# Side-chain choices for a minibinder against an ABC transporter protein

A phenylalanine on a surface loop marks the binding site on this target, an ABC transporter domain-containing protein from Bacilli. The rest of the site mixes aromatic, aliphatic and charged side chains. The binder is a helical miniprotein of 94 residues.

Target sequence: MEKIFQVKHLFYKVDETTILKDINLEIQKGKYITVVGPSGSGKSTLMRILASMISPTSGEVMFDGKSIETYDPISYRQKVSYAFQQPTLFGKTVRENLEFPFEVRKETVDEAKIIDYLKMVNLDESYIDKSVNDVSGGEKQRIALLRNLLFPPEVLITDEVTAGLDAENKEIVHKMLNQFNQRGLTILRVTHDETEISAATDKITIRKGELIND

Starting binder sequence: SEEREKIEEKVLNEVMNELRKAFKEYLKKNKKAKGEDKEKVFKEFLKSVEEIFERFIEKYKDKKPKKGYEQAMFYMMQYFALDEVKKKIRKKIR

Predicted complex (target, then binder):
């Protein structure tokens, strides 16, 4: 079985407080894993370490068989992408947000691809020219996720990205993420949503900084 | 609280808008720069990012929207090697 992550003896401490306590974890390539646990359990901290947003206090994180410390940070963070709970659309237009992934890669903007991605999340092509102030919170979340996916990573971490969405918007996001997972994307979903948790086939439970056996 | 979350979101959006302006200026200069001047242009961009955070930290010093700054920094780190800027800013928002 091919592992995309191997985590060994991982600790994370802030001052006198240990947030993550001897985490040992293997994640298989192409899995859709739901990370659950109470608020303050260390779920998001673990995910941010895997995304190279923060460094562990001790222990090892291997990605594709190599320590994440050996990767070029920008290249790694484009392979392991992180979607935040609070959608942020910057600039004036939806276009500016969806062109941004092309700009940072110094690639020619592919407007046809942008339009296809908008349609994937039930937004027609007219949305590309809308002001960021003219889209709803649910639409902002869908557009923010497209920024992560226009250049698909190897791993997508979603940090409560359906929080505050109604059932229709949640279903749109779920369908999109399932399609990418079926194409081989590894997904690590942090969630408190009971419907997402109950529907999950693969779970990792964290409590008080420790992985819990089921 | 909801009032606290609104302040955090407002600051996140304002910081991100300024960071994107700095990024567009960097791209313009980087395209024109040659050889060793590319490194100089990138260092100027890093300084601009640091100055943007410093201005907002001073502007909102009474409200101290720590989460907004942390999210803005984490978002930008997916695209830029900002680890040294993060260390400096983290010390100022603790």
């Amino acid at each position: 079985m091919e592992k995309i992550f191997q985590v060994k003896h991982l600790f994370y401490k802030v001052d006198e407080t240990t947030i993550l306590k001897d985490i040992n974890l293997e994640i298989q390539k192409g899995k859709y894993i739901t990370v659950v646990g109470p608020s303050g359990s260390g779920k998001s901290t673990l995910m941010r370490i895997l995304a190279s947003m923060i460094s562990p206090t001790s222990g090892e994180v291997m990605f594709d068989g190599k320590s994440i410390e050996t990767y070029d940070p920008i290249s790694y963070r484009q392979k392991v992408s992180y979607a935040f709970q609070q959608p942020t659309l910057f600039g004036k237009t939806v276009r500016e947000n969806l062109e941004f992934p092309f700009e940072v890669r110094k690639e020619t903007v592919d407007e046809a691809k942008i339009i296809d991605y908008l349609k994937m999340v039930n937004l027609d092509e007219s949305y590309i020219d809308k002001s960021v102030n003219d889209v709803s919170g649910g639409e902002k979340q869908r557009i923010a996720l497209l920024r992560n996916l226009l250049f698909p990573p190897e791993v997508l971490i979603t940090d409560e990205v359906t929080a505050g969405l109604d059932a229709e918007n949640k279903e749109i996001v779920h369908k999109m993420l399932n399609q990418f997972n079926q194409r081989g994307l590894t997904i690590l979903r942090v969630t408190h949503d009971e419907t997402e948790i109950s529907a999950a086939t693969d779970k990792i439970t964290i409590r008080k900084g420790e992985l819990i056996n089921d | 609280s909801e009032e606290r979350e609104k302040i955090e979101e407002k600051v996140l959006n304002e910081v991100m808008n300024e960071l994107r302006k700095a990024f567009k200026e960097y791209l313009k200069k980087n395209k024109k720069a040659k050889g060793e001047d590319k490194e100089k242009v990138f260092k100027e961009f890093l300084k601009s990012v640091e100055e943007i955070f410093e201005r907002f930290i001073e502007k909102y010093k009474d409200k101290k929207p720590k989460k907004g700054y942390e999210q803005a920094m984490f978002y930008m780190m997916q695209y830029f090697a900002l680890d040294e800027v993060k260390k400096k800013i983290r010390k100022k928002i603790r």

All structures here are models, and the effects on binding are estimates that no experiment has tested.

At the start, binder helix 3 covers that phenylalanine, target Phe84. Helix 1 runs past the target from Thr88 to Val104, and helix 4 reaches target Met53 and Arg77. Each candidate makes one change to the parent, meaning the best design so far, and is compared with it.

## Beside target Phe84

Q: Binder Tyr75, on helix 3, rests against target Phe84 and hydrogen-bonds to Arg147. What does glutamate in place of Tyr75 do?

A: It is predicted to stabilize the complex greatly, and this candidate becomes the parent. Glu75 keeps the contact with target Phe84, hydrogen-bonds to Thr88 and forms a salt bridge with Arg147. A carboxylate probably suits that arginine better than a neutral hydroxyl does. The gain comes even though binder Arg20 loses its salt bridge to target Glu96, and binder Met77 its backbone hydrogen bond to target Arg77.

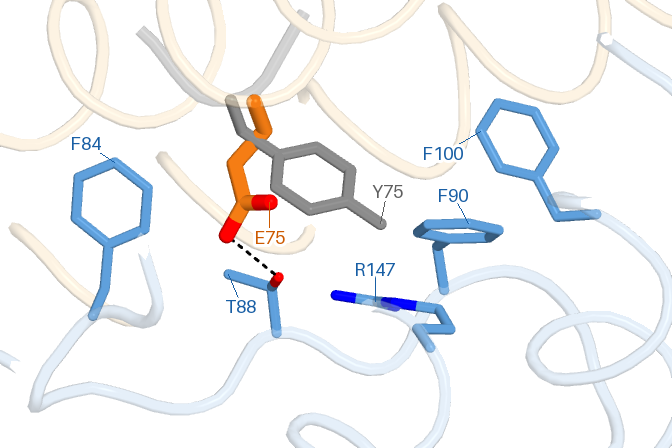
Glutamate (orange) in place of binder Tyr75 (gray), with target Phe84, Thr88, Phe90, Phe100 and Arg147 in blue. In every panel, a dashed line is a polar contact in that particular model; the text counts only contacts that most of the models share.

## Binder helices 1 and 2

Q: Binder Asn30, on helix 1, only grazes target Lys106. How does aspartate in place of Asn30 fare?

A: This change is predicted to stabilize the complex and is carried forward. Asp30 forms a salt bridge with the lysine. Aspartate and asparagine are nearly the same size, so the added charge is the likely cause.

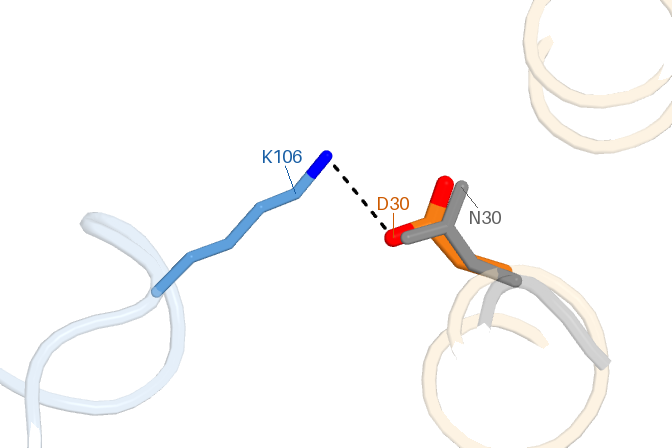
Aspartate in place of binder Asn30, beside target Lys106.

Q: Binder Glu9, on helix 1, lies against target Gln86 and hydrogen-bonds to it. What follows from aspartate in place of Glu9?

A: Predicted stability stays about the same, and the parent keeps glutamate. The shorter Asp9 still touches target Gln86 but loses the hydrogen bond, which apparently contributes little.

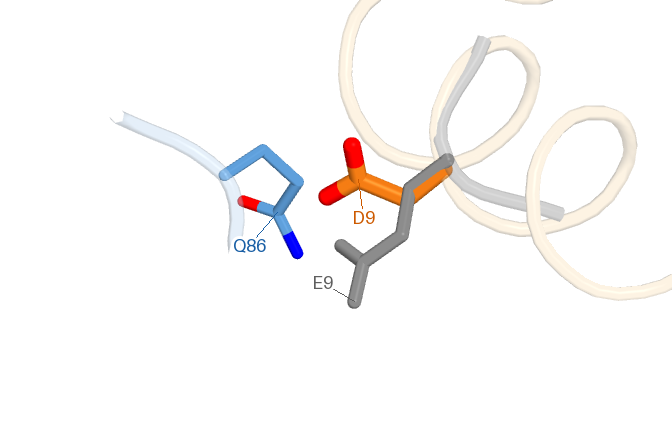
Aspartate in place of binder Glu9, beside target Gln86.

Q: Binder Phe56, on helix 2, makes no lasting contact with the target. What is the effect of isoleucine in place of Phe56?

A: The complex is predicted to be about as stable as before, so Phe56 stays. Isoleucine does not engage the target either, and it preserves the position's hydrophobic character.

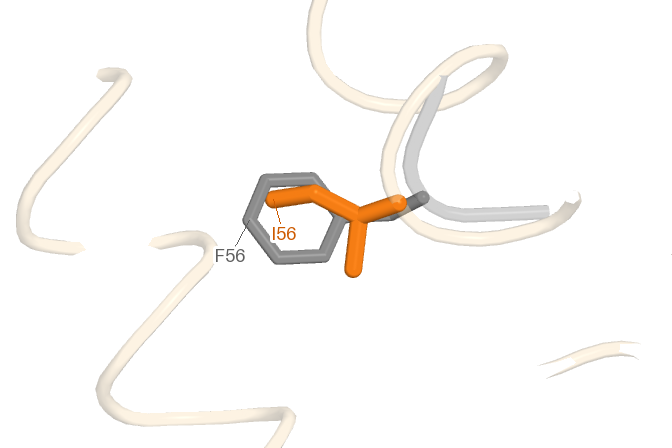
Isoleucine in place of binder Phe56, with no target residue near enough to show.

## From target Thr88 to Val104

Q: Binder Arg20, on helix 1, lies against target Phe90 and Glu96 and forms a salt bridge with Glu103. What happens with tyrosine in place of Arg20?

A: Tyrosine is predicted to stabilize the complex, giving a new parent. The salt bridge goes, but Tyr20 contacts target Gly91 and Phe100 as well as Phe90 and Glu96, and binder Met16 now reaches target Thr88. A broad ring seems to suit this partly aromatic patch better than a flexible, charged chain.

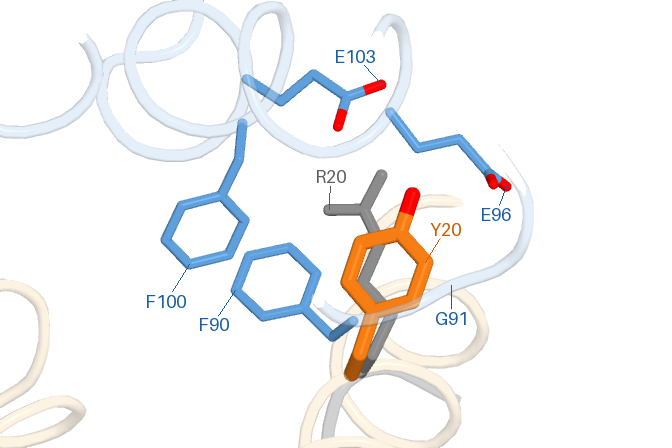
Tyrosine in place of binder Arg20, among target Phe90, Gly91, Glu96, Phe100 and Glu103.

Q: Binder Tyr20 now covers target Phe90, Gly91, Glu96 and Phe100. How does methionine in place of Tyr20 compare?

A: It is predicted to destabilize the complex, so tyrosine remains. Met20 touches the target phenylalanines but misses Gly91 and Glu96. Binder Met16 also loses target Thr88, while binder Ala81 gains target Ile74. Hydrophobicity alone appears insufficient to match the ring's wider coverage.

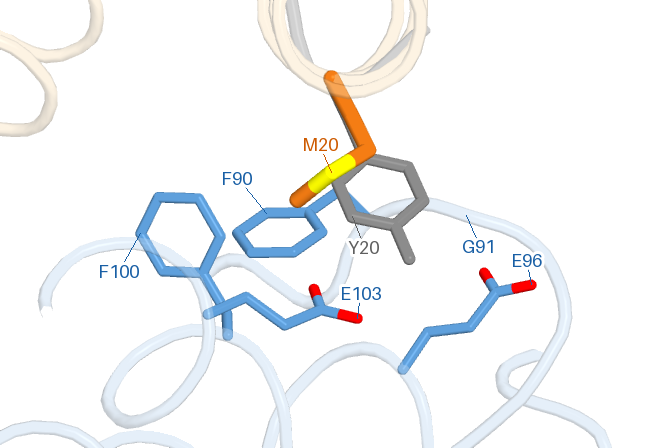
Methionine in place of binder Tyr20, among target Phe90, Gly91, Glu96, Phe100 and Glu103.

Q: A helical turn along, binder Phe23 leans on target Phe100, Glu103 and Val104. What does valine in place of Phe23 do?

A: Little difference in stability is predicted, and the parent stands. Val23 reaches only target Phe100. Meanwhile, binder Tyr20 gains a hydrogen bond to target Glu96 and binder Ala81 meets target Ile74, which may offset the lost packing.

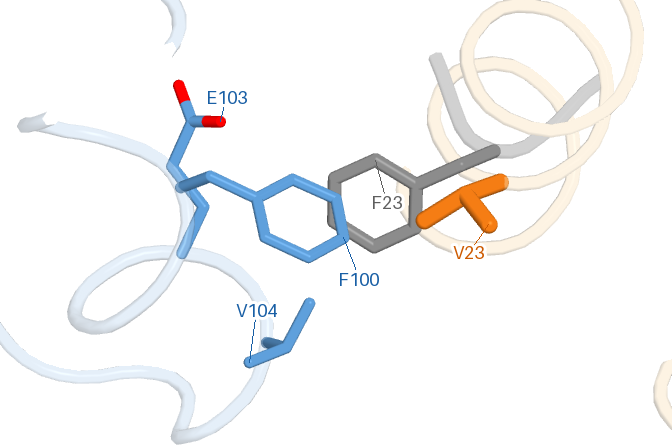
Valine in place of binder Phe23, facing target Phe100, Glu103 and Val104.

Q: Binder Asn13, on helix 1, brushes target Thr88. What comes of glutamate in place of Asn13?

A: The change is predicted to be roughly neutral and is not kept. Glu13 finds no consistent target partner, so its charge presumably has little to offer. Binder Glu9 loses its hydrogen bond to target Gln86, again without evident cost.

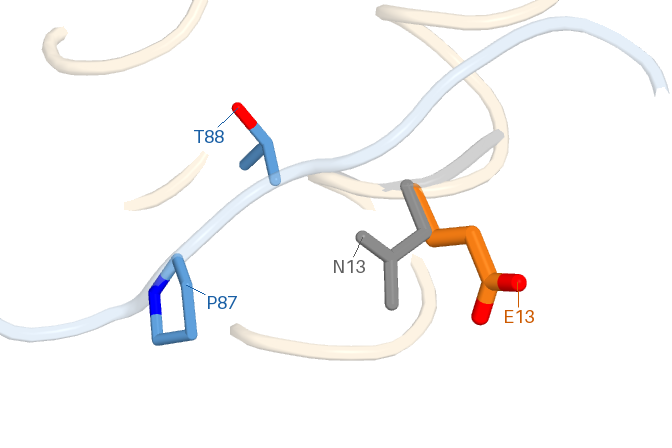
Glutamate in place of binder Asn13, near target Pro87 and Thr88.

Q: Tyrosine in place of binder Phe23 adds a hydroxyl to the ring that touches target Phe100, Glu103 and Val104. How does the complex respond?

A: Its predicted stability hardly moves, so phenylalanine stays. Tyr23 contacts target Phe100 and hydrogen-bonds to Glu103 but leaves Val104, and binder Tyr20 loses target Phe100. The gains and losses may cancel.

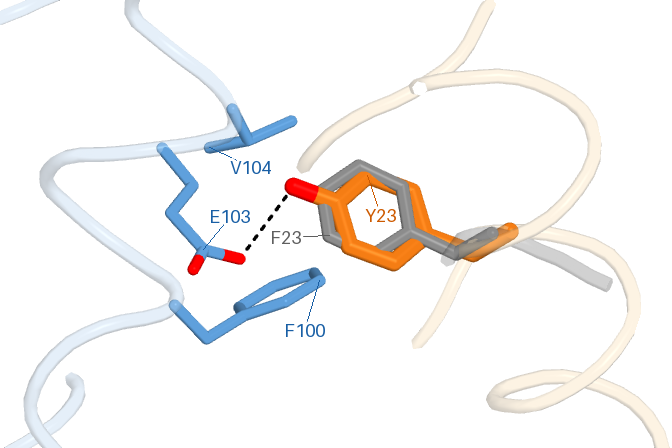
Tyrosine in place of binder Phe23, facing target Phe100, Glu103 and Val104.

## Binder helices 3 and 1

Q: Binder Met77, on helix 3, sits against target Met53 and Arg77. What happens with isoleucine in place of Met77?

A: Candidate and parent are predicted to form similarly stable complexes, and methionine is retained. Ile77 keeps those contacts, and its backbone hydrogen-bonds to target Arg77. However, binder Lys86 now lies near that arginine, where repulsion could counter any benefit.

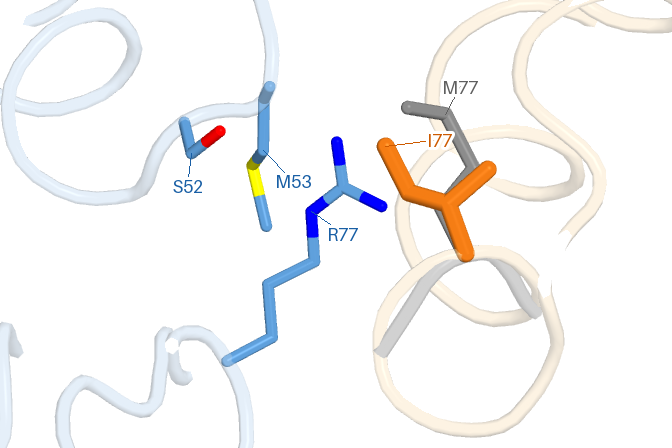
Isoleucine in place of binder Met77, beside target Ser52, Met53 and Arg77.

Q: Binder Lys66, on helix 3, has no regular target partner. What does isoleucine in place of Lys66 do?

A: It is predicted neither to stabilize nor to destabilize the complex appreciably, so the parent is unchanged. Ile66 also stays out of the interface, which probably explains why losing the charge matters little.

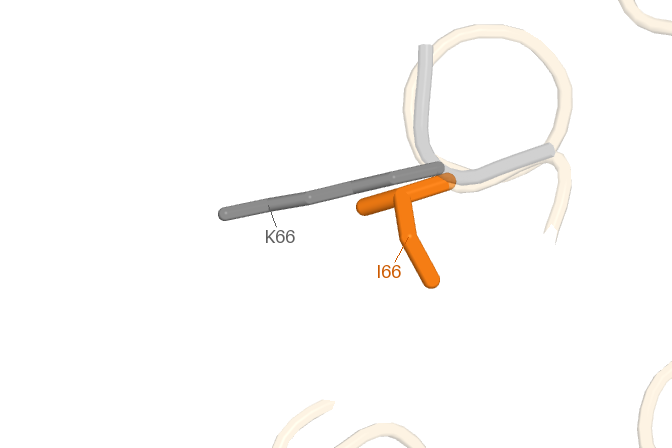
Isoleucine in place of binder Lys66, with no target residue close enough to draw.

Q: Binder Met16, on helix 1, spans target Thr88 and Phe90. How does valine in place of Met16 fare?

A: Modelled stability is essentially level, and Met16 stays. Val16 keeps only target Phe90, while binder Glu75 gains packing against target Thr88 and binder Ala81 against target Ile74. These contacts may compensate for the shorter side chain.

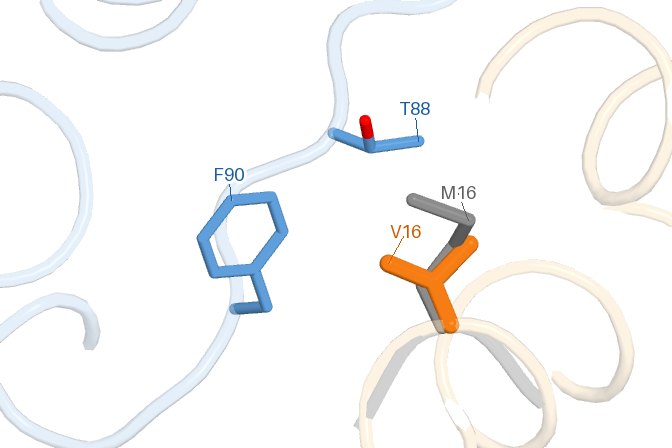
Valine in place of binder Met16, beside target Thr88 and Phe90.

## Around target Met53, Ile74 and Arg77

Q: Binder Ala81, in the loop after helix 3, makes glancing contact with target Ile74. What follows from glutamate in place of Ala81?

A: No real shift in stability is predicted, and alanine remains. Glu81 rests on target Ile74 but brings its negative charge near target Asp72, plausibly cancelling the extra packing.

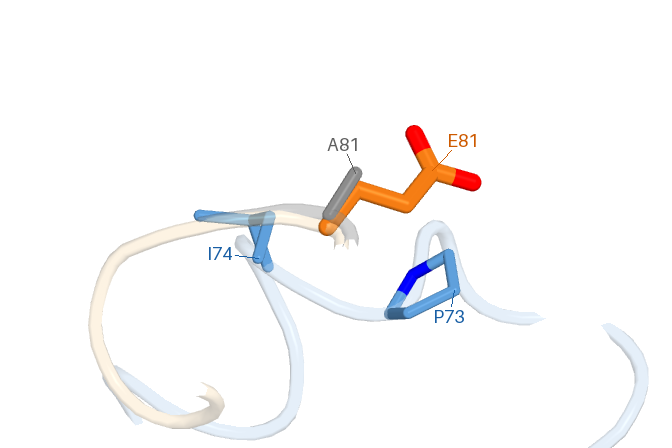
Glutamate in place of binder Ala81, near target Pro73 and Ile74.

Q: Binder Lys86, on helix 4, hydrogen-bonds to the backbone of target Met53. What is the effect of methionine in place of Lys86?

A: The complex is expected to hold about equally well, and the parent keeps lysine. Met86 makes no persistent target contact, suggesting that the original hydrogen bond is worth little.

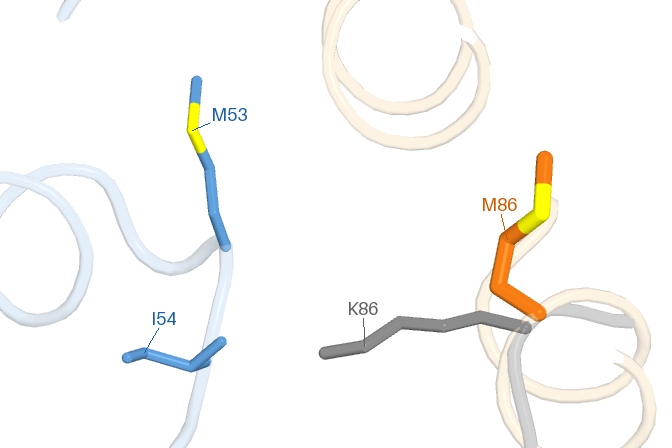
Methionine in place of binder Lys86, near target Met53 and Ile54.

Q: Aspartate in place of binder Met77 puts a charge where methionine touches target Met53 and Arg77. What results?

A: Predicted stability is about equal to the parent's, so the change is dropped. Asp77 lies against target Arg77 and forms a salt bridge with it, while binder Met76 and Phe80 gain contact with target Phe100. These gains may be balanced by the lost packing on target Met53 and by binder Lys86 approaching the like-charged target Arg77.

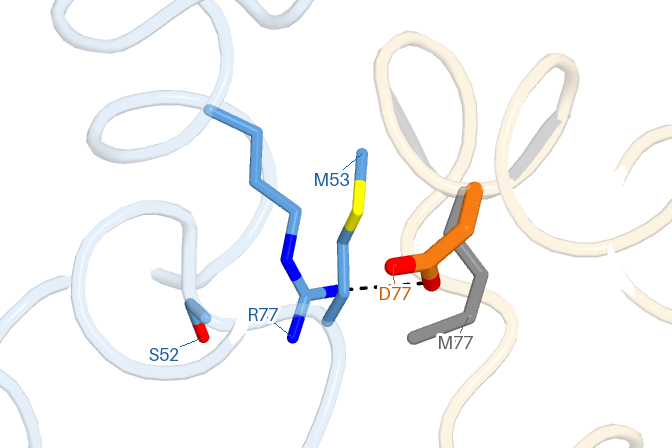
Aspartate in place of binder Met77, beside target Ser52, Met53 and Arg77.

## The surfaces at target Phe84 and Phe100

Q: Binder Gln71, on helix 3, touches target Phe84 and hydrogen-bonds to the backbone of Gln86. What does valine in place of Gln71 do?

A: The predicted effect is negligible, and glutamine stays. Val71 keeps target Phe84 but loses the hydrogen bond. Binder Glu9 parts from target Gln86 and binder Met16 from target Thr88, against which binder Glu75 now packs. The contacts do not explain why these losses cost so little.

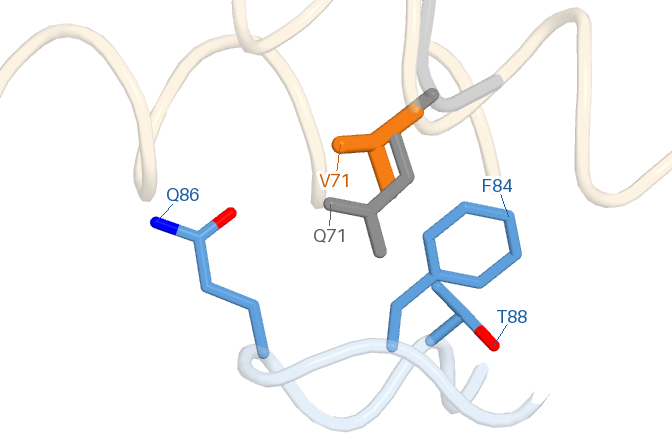
Valine in place of binder Gln71, near target Phe84, Gln86 and Thr88.

Q: Methionine in place of binder Phe23 swaps the ring against target Phe100, Glu103 and Val104 for a flexible chain. How does it compare?

A: It is predicted to leave stability much as it is, so the parent stands. Met23 touches only target Phe100, which binder Leu27 and Phe80 now also reach, and binder Tyr20 hydrogen-bonds to target Glu96. Position 23 seems tolerant, perhaps because every variant tried keeps its contact with target Phe100.

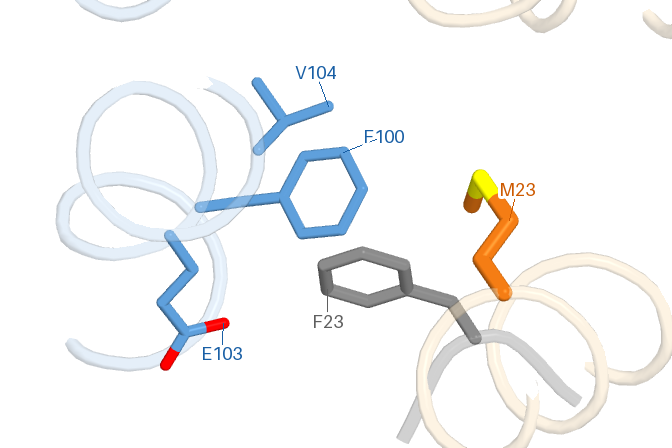
Methionine in place of binder Phe23, facing target Phe100, Glu103 and Val104.

## The whole interface

The best design carries glutamate in place of Tyr75, aspartate in place of Asn30 and tyrosine in place of Arg20. Together, these changes are predicted to stabilize the complex greatly relative to the start, and the interface is modelled with confidence.

Final binder sequence: SEEREKIEEKVLNEVMNELYKAFKEYLKKDKKAKGEDKEKVFKEFLKSVEEIFERFIEKYKDKKPKKGYEQAMFEMMQYFALDEVKKKIRKKIR

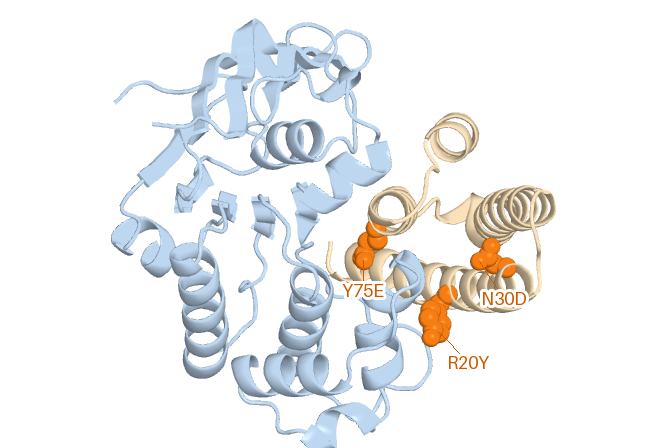
The final complex, with the target pale blue, the binder pale orange and the side chains that differ from the start as orange spheres.

The predictions favor acidic binder side chains at position 75, facing target Arg147, and position 30, facing target Lys106, with the larger gain at 75. At binder position 20, they favor tyrosine spread across target Phe90, Gly91, Glu96 and Phe100. Binder Phe74 and Tyr79 supply aromatic packing, Gln78 hydrogen bonds and Asp83 a salt bridge to target Arg77, though no candidate tests their importance. Binder positions 16 and 23 accept the other largely hydrophobic side chains tried, and 9, 71, 77 and 86 also tolerate their changes.

The predictions argue against methionine or arginine at binder position 20. They also show no benefit from an added charge that lacks a partner, as at 13, or that comes with nearby repulsion, as at 77 and 81. What they favor is a charge paired with an opposite one on the target while the surrounding packing is preserved.